# Nanobody variants against a Devosiaceae DUF3572 protein

The target is a DUF3572 domain-containing protein from Devosiaceae: MRDRVDTQELLAVGDACLSWLAADVNELERFMALAGYSPQRLRESVGTRALAEGLVDYFGRHEALLLAMCANAGLDVNRVMRLWHGLNPQS

The starting binder, a nanobody numbered sequentially along its chain: EVQLLESGGGLVQPGGSLRLSCAASGFFFFALIMSWVRQAPGKGPEWVSGISPSGLKTYYARSVKGRFTISRDNSKNTLYLQMNSLRAEDTAVYYCARTYVRPVPSGPLFIVDYRGQGTLVTVSS

Here is the predicted structure of the unmutated complex.
Amino acid sequence: MRDRVDTQELLAVGDACLSWLAADVNELERFMALAGYSPQRLRESVGTRALAEGLVDYFGRHEALLLAMCANAGLDVNRVMRLWHGLNPQS
Amino acid sequence: EVQLLESGGGLVQPGGSLRLSCAASGFFFFALIMSWVRQAPGKGPEWVSGISPSGLKTYYARSVKGRFTISRDNSKNTLYLQMNSLRAEDTAVYYCARTYVRPVPSGPLFIVDYRGQGTLVTVSS
């Protein structure tokens, strides 16, 4: 299902998402609550594909955050959306 | 309370090596881009190196690329800088820093939002 997603690109985008959230503790805590992460579990998950997928999914579902993160990180929003669609192939 | 404590500085001969460490506490270290910044006597601060939360992306100033290696251990909340082939111009106070990136036309800009007290590295014969 997720075989067409470049893992190295996904992990790199995940790091960018995480760094963006960490600059605002309230937003980071909101992600953690929605995705079911404790601080300890999040720390243990850094660098994993599972966390990167959760982060890309979170931003893909929140357009305003996605646009802000991409602008700040110098990322092409279309490239990130392609990753998100690869993880969420909905009709 | 945010704290960053650098260690491992000292006097070393040209061509030598040192390993700097930085102990972090009071914030989500594992989720932040971390950097080393140095300030030589009589000069302004110079960004040296940076590392992404997972450690998969590392960044180096041109002046140190190939000689310095940044790393992190998220389980120990510790940032490292391995410095090899040291030169007299590497003499500086080295600071561990929390940073974030702003893209500008000339490339990524690493902005320091907090830094430690620093550790002195002196490269002299």

All structures and outcomes here are computed predictions, plausible but unverified by measurement.

## Trial 1

The edit is binder phenylalanine 30 to aspartate, in CDR1, where the ring rests against target Leu42, Arg43 and Val46. Due to this edit, the predicted interaction is undermined, and the starting design remains the running best. The variant cannot be placed reliably on the target. Aspartate could in principle pair with Arg43, but losing the ring and bringing a charge near Leu42 and Val46 probably costs more.

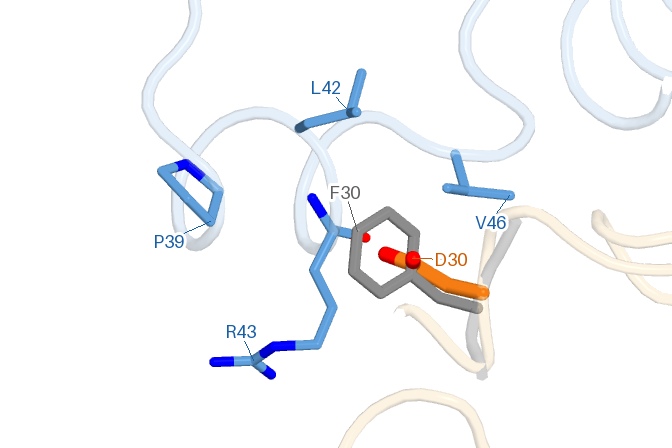
Phenylalanine 30 (gray) to aspartate (orange), overlaid on the earlier pose, with target Leu42, Arg43 and Val46 in blue. The close-ups each come from a single predicted structure, whose polar contacts are dashed; a bond that most other predictions lack is treated as absent in the text.

## Trial 2

The binder edits are phenylalanine 30 to methionine and isoleucine 33 to valine. Phe30 covers target Leu42, Arg43 and Val46, while Ile33 meets target Ser19. Predicted binding after these edits is worse than that of the running best. No dependable pose emerges. Both replacements are nonpolar but smaller, which suggests that size and shape matter at one or both sites.

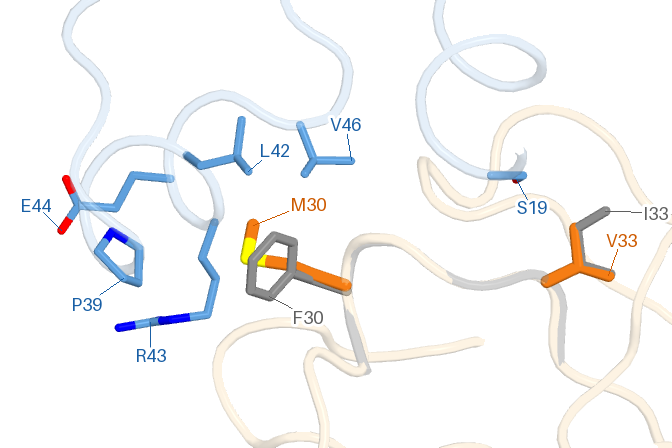
Phenylalanine 30 to methionine and isoleucine 33 to valine, overlaid on the earlier pose near target Ser19, Leu42, Arg43 and Val46.

## Trial 3

This trial changes binder phenylalanine 30 to tyrosine, at the patch around target Leu42, and alanine 31 to tryptophan, against target Leu18. In modelled binding, the advantage goes to the running best. The variant's placement is uncertain. Tryptophan may overfill a space suited to a methyl group, and the tyrosine hydroxyl may be awkward to bury.

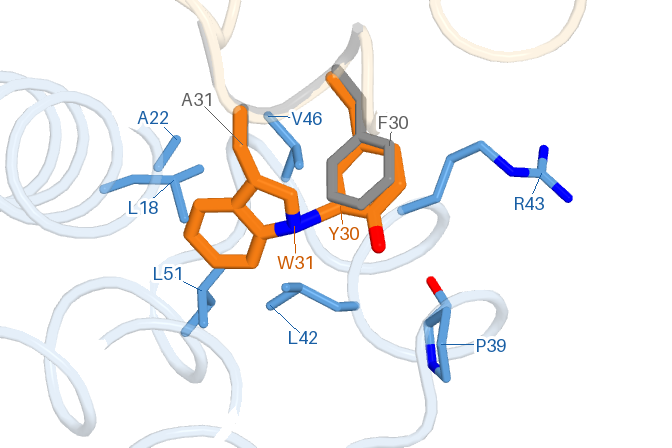
Phenylalanine 30 to tyrosine and alanine 31 to tryptophan, overlaid on the earlier pose near target Leu18, Leu42 and Val46.

## Trial 4

The binder edits are alanine 31 to tyrosine and serine 54 to histidine. Ala31 touches target Leu18, and Ser54, in CDR2, hydrogen-bonds to target Asp15 through both backbone and side chain. For this variant, the computed association is disfavored relative to the running best. Its contacts are unresolved. Either ring could crowd a close-fitting site, and histidine also removes the hydroxyl that engages Asp15.

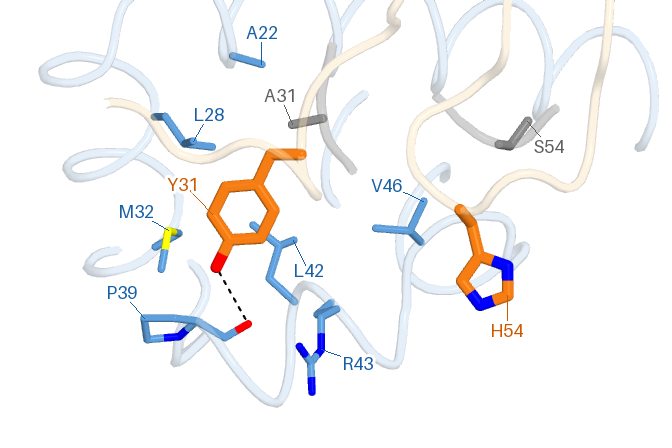
Alanine 31 to tyrosine and serine 54 to histidine, with target Ala22, Leu28, Met32 and Leu42.

## Trial 5

The edits take binder phenylalanine 28 to methionine and proline 53 to asparagine. The old residues lie against target Leu28 and Asp15, respectively. With this pair, the binder is predicted to hold the target more loosely. No trustworthy arrangement is found. Proline may brace the CDR2 turn facing Asp15, though the lost aromatic ring could also contribute.

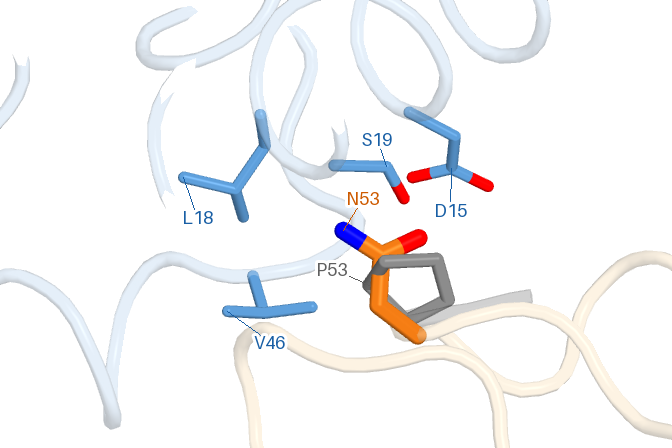
Proline 53 to asparagine, with target Asp15, Leu18 and Ser19.

## Trial 6

This trial combines binder phenylalanine 30 to lysine with serine 54 to histidine. Phe30 sits on target Leu42, Arg43 and Val46, and Ser54 bonds to target Asp15. Due to these edits, the modelled interaction is undermined. The binder has no well-defined position. Lysine would bring positive charge beside Arg43, and histidine may not reproduce serine's compact bonding geometry.

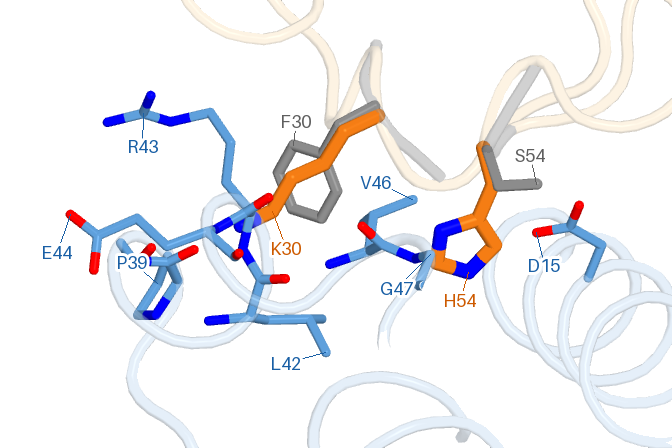
Serine 54 to histidine and phenylalanine 30 to lysine, overlaid on the earlier pose near target Asp15, Arg43 and Val46.

## Trial 7

The edit is binder lysine 57 to threonine, in CDR2, where the lysine only grazes target Ala12. Predicted binding after this edit is better than that of the running best, so Thr57 is carried forward. It makes no lasting contact with the target, and the contacts do not explain the gain. Removing a long, charged side chain from the rim may help, or threonine may steady the local backbone.

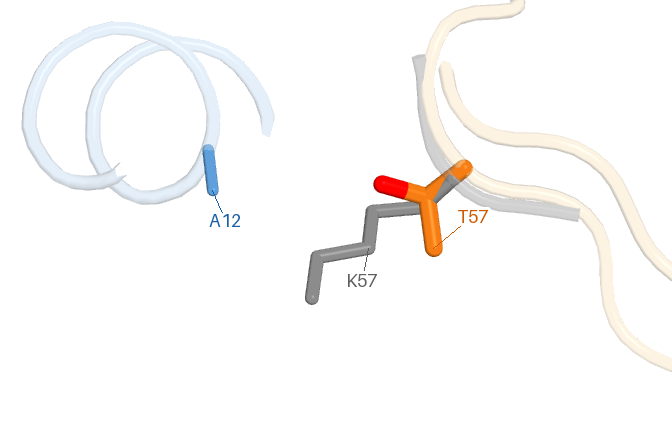
Lysine 57 to threonine, with target Ala12.

## Trial 8

The binder edits are phenylalanine 30 to isoleucine and proline 103 to leucine. Phe30 occupies the patch around target Leu42, while Pro103, in CDR3, leans on target Asn72 and Gly74. In predicted binding, the running best has a large advantage. The variant yields no reliable pose. Branched isoleucine may be a poor substitute for a flat ring, but its effect cannot be separated from that of the leucine.

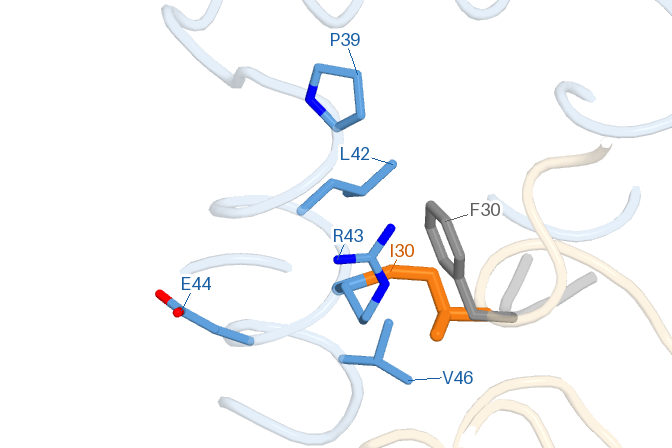
Phenylalanine 30 to isoleucine, with target Leu42, Arg43 and Val46.

## Trial 9

The edits change binder proline 53 to threonine and leucine 56 to lysine. Pro53 now contacts target Asp15 and Ser19, and Leu56 meets target Leu11. For the binder carrying both, the computed association is strongly disfavored relative to the running best. Where it sits is unclear. Lysine would put a charge into a leucine-to-leucine contact, while threonine may loosen the CDR2 turn.

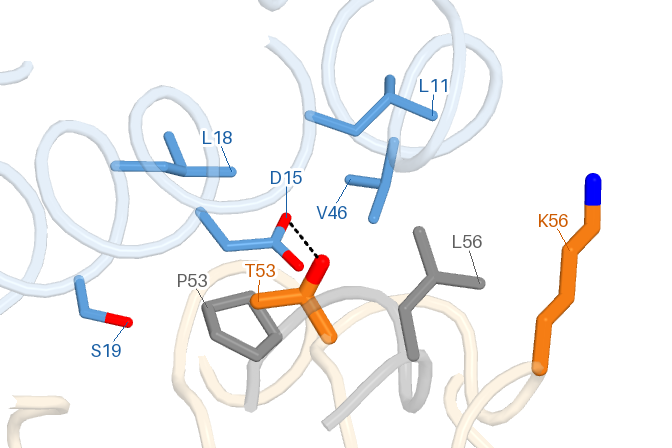
Proline 53 to threonine and leucine 56 to lysine, with target Leu11, Asp15 and Ser19.

## Trial 10

This trial takes binder phenylalanine 30 to proline and leucine 32 to valine. Phe30 lies across target Leu42, Arg43 and Val46, and Leu32 touches target Ala22. With these edits, the binder is expected to bind far more loosely. No new contacts can be assigned with confidence. Proline removes the aromatic surface and may bend CDR1, and the shorter valine may fall short of Ala22.

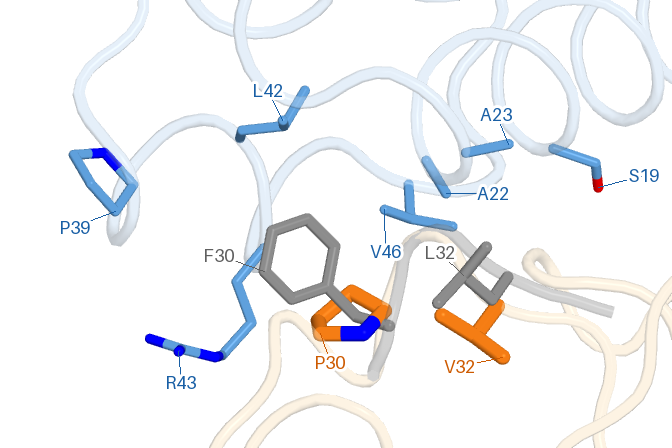
Phenylalanine 30 to proline and leucine 32 to valine, with target Ala22, Leu42 and Val46.

## Trial 11

The binder edits are leucine 32 to lysine, against target Ala22, and serine 54 to leucine, at the hydrogen bonds to target Asp15. Due to this pair, the predicted interaction is severely undermined. The complex is poorly defined. Leucine's side chain cannot donate a hydrogen bond to the carboxylate, a plausible cause, although the added charge near Ala22 may share responsibility.

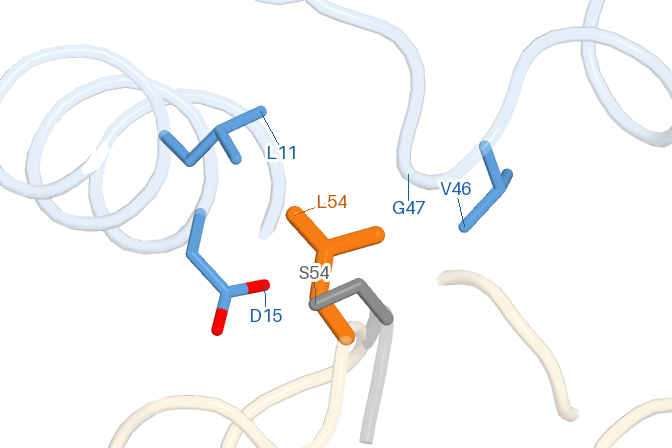
Serine 54 to leucine, with target Leu11, Asp15 and Val46.

## Trial 12

The edits are binder alanine 31 to leucine and arginine 102 to asparagine. Ala31 nestles against target Leu18, whereas Arg102 only brushes target Asn72. Modelled binding after these edits is far worse than that of the running best. The variant lacks a credible pose. As with tryptophan and tyrosine, extra bulk at position 31 may push CDR1 away, though each enlargement comes with a second edit.

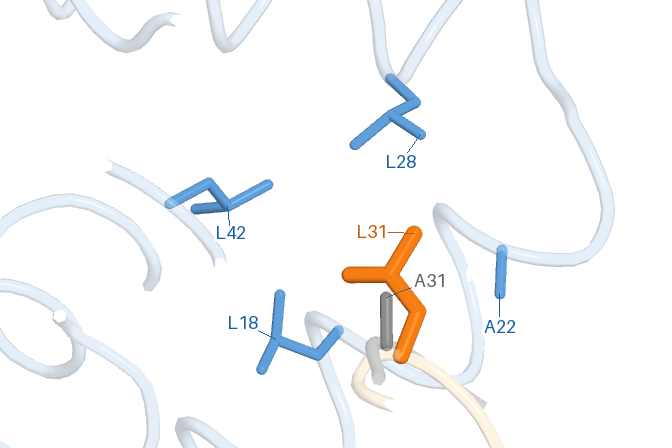
Alanine 31 to leucine, with target Leu18, Ala22, Leu28 and Leu42.

## Trial 13

This trial pairs binder leucine 32 to histidine with proline 108 to leucine. Leu32 rests on target Ala22, and Pro108, in CDR3, has no consistent partner on the target. In predicted binding, the variant has a large advantage and becomes the running best.

His32 keeps the contact with Ala22, and Leu108 just reaches target Ala73. Such modest differences do not account for the size of the gain. The flat, polar histidine ring may fit the helix surface better, or replacing proline may let CDR3 settle differently. Neither edit can take the credit alone.

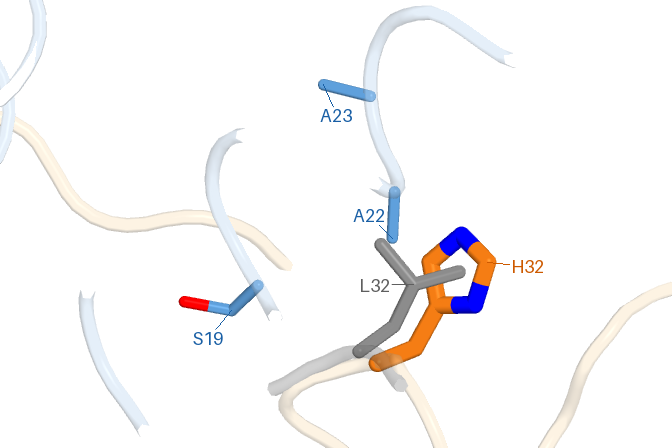
Leucine 32 to histidine, with target Ser19, Ala22 and Ala23.

## Trial 14

The binder edits are valine 101 to histidine and proline 103 to alanine. In the running best, Val101 only skims target Asn72, and Pro103 lies against target Asn72 and Gly74. For this variant, the computed association is favored over the running best, and both edits are kept.

The His101 backbone hydrogen-bonds to Asn72, as the valine backbone does in the starting design, and Ala103 forms a backbone-to-backbone bond with the same residue. Alanine has the amide hydrogen and the freedom that proline lacks, so the pair may help by aligning the CDR3 main chain with this helix end.

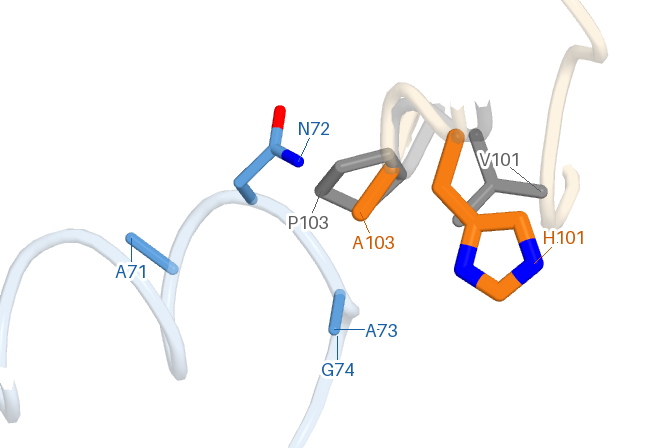
Proline 103 to alanine and valine 101 to histidine, with target Asn72, Ala73 and Gly74.

## Trial 15

The edits take binder phenylalanine 28 to leucine and histidine 101 to threonine. Phe28 contacts target Leu28 and Pro39, and the His101 backbone bonds to target Asn72. This variant is predicted to bind about as well as the running best, which stays unchanged. The new leucine makes only glancing contact with target Leu28, while the Thr101 side chain bonds to the backbone of Asn72. Both sites may be tolerant, or a loss at one may offset a gain at the other.

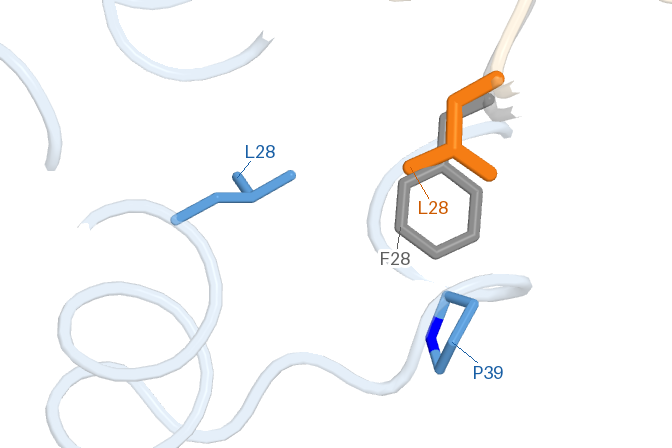
Binder phenylalanine 28 to leucine, with target Leu28 and Pro39.

## Trial 16

The binder edits are proline 53 to serine and tyrosine 100 to proline. Pro53 now fits against target Asp15, Leu18 and Ser19, and Tyr100 against target Ala23. Due to these edits, the modelled interaction is greatly undermined. No dependable placement results. Removing proline from CDR2 and adding one to CDR3 could distort both loops, besides giving up packing along the target helix.

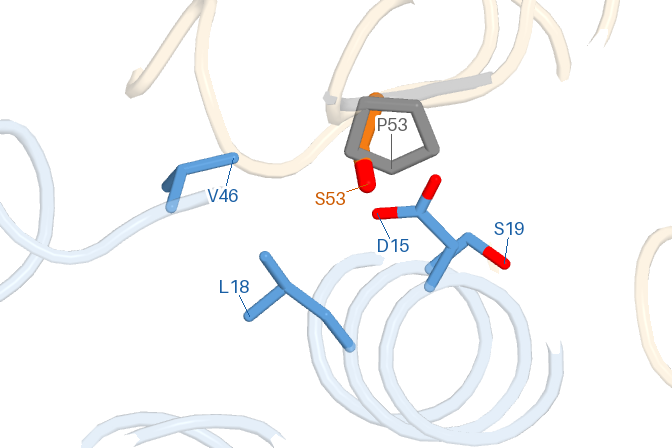
Proline 53 to serine, overlaid on the earlier pose near target Asp15, Leu18 and Ser19.

## Trial 17

The edit is binder serine 54 to aspartate, where both backbone and hydroxyl bond to target Asp15. Predicted binding after this edit is far worse than that of the running best. The pose is too uncertain to read, but this single edit isolates the position. Aspartate replaces a hydrogen-bond donor with a negative charge that probably repels Asp15.

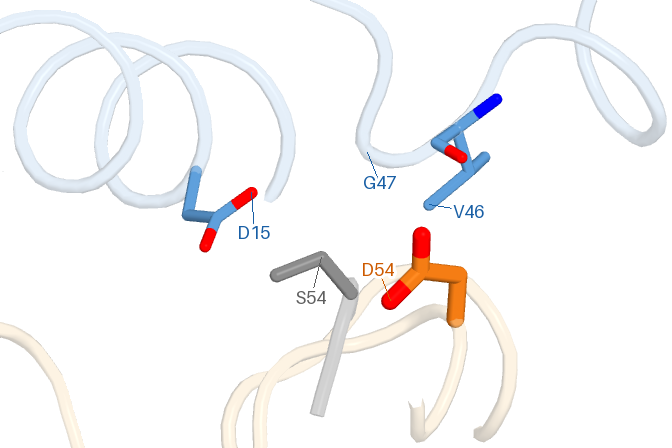
Serine 54 to aspartate, with target Asp15, Val46 and Gly47.

## Trial 18

This trial changes binder serine 54 to lysine and tyrosine 100 to threonine. The old residues engage target Asp15 and Ala23, respectively. In computed binding, the advantage goes to the running best by a wide margin.

The binder shifts, and Lys54 does not pair with Asp15. It instead hydrogen-bonds to the backbone of target Gly60, bonds through its own backbone to target Glu63, and lies against target Glu63, Met81 and Trp84. Thr100 has no stable contact, and binder Ala31, Ile33 and Ser52 lose target Leu18, Ser19 and Asp15, respectively. Lysine may be too long for the original site despite its complementary charge, and losing the tyrosine may add to the disruption.

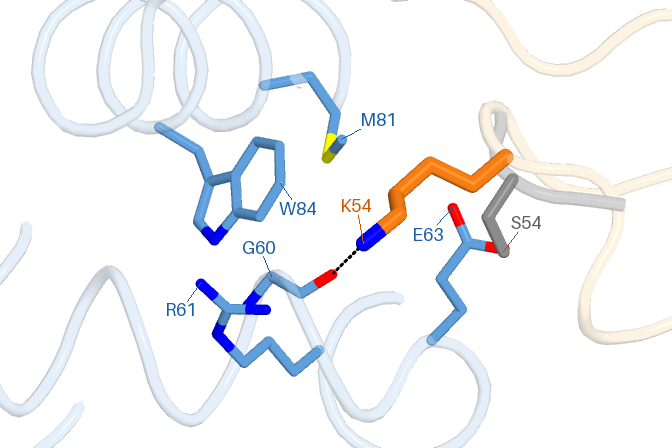
Serine 54 to lysine, with the old binder overlaid on the new pose near target Gly60, Glu63, Met81 and Trp84.

## The overall best design

The best design comes from trial 14: EVQLLESGGGLVQPGGSLRLSCAASGFFFFAHIMSWVRQAPGKGPEWVSGISPSGLTTYYARSVKGRFTISRDNSKNTLYLQMNSLRAEDTAVYYCARTYHRAVPSGLLFIVDYRGQGTLVTVSS

It carries lysine 57 to threonine, leucine 32 to histidine, proline 108 to leucine, valine 101 to histidine and proline 103 to alanine. Its predicted binding is far better than that of the starting design, and its interface is modelled with confidence.

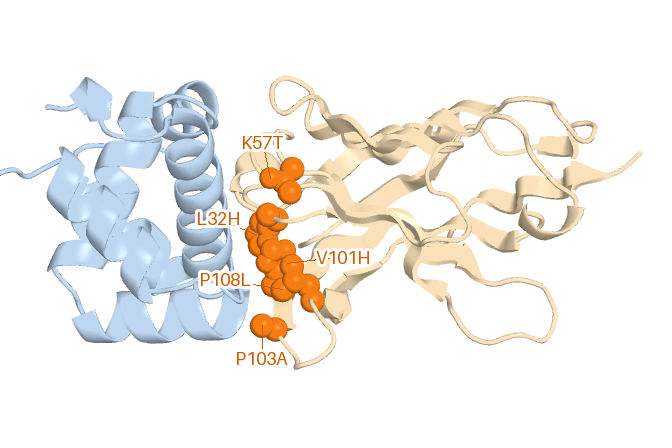
The final complex, with the target in pale blue, the binder in pale orange and side chains that differ from the start as orange spheres.

## What this target wants from a binder

The predictions favor a compact CDR2 around target Asp15, with binder Ser52 and Ser54 as small hydrogen-bond donors, Pro53 between them and nonpolar Leu56 against target Leu11. In CDR1, they favor phenylalanine at position 30 over target Leu42, Arg43 and Val46, and a small alanine at 31 against target Leu18. Binder His32, Ile33 and Tyr100 cover target Ala22, Ser19 and Ala23 on that same helix, while binder Phe28 meets target Leu28 and Pro39 and may be more tolerant of change.

In CDR3, they favor a backbone able to bond to target Asn72, as with His101 and Ala103. Binder Thr57, and Leu108 together with His32, are also preferred, although positions 57 and 108 make little or no contact.

The clearest thing to avoid is aspartate at binder position 30 or 54, since each lowers predicted binding on its own. Other replacements at those sites, bulk at 31, loss of Pro53, lysine at 56 and loss of Tyr100 also look unfavorable, though that evidence comes only from paired edits.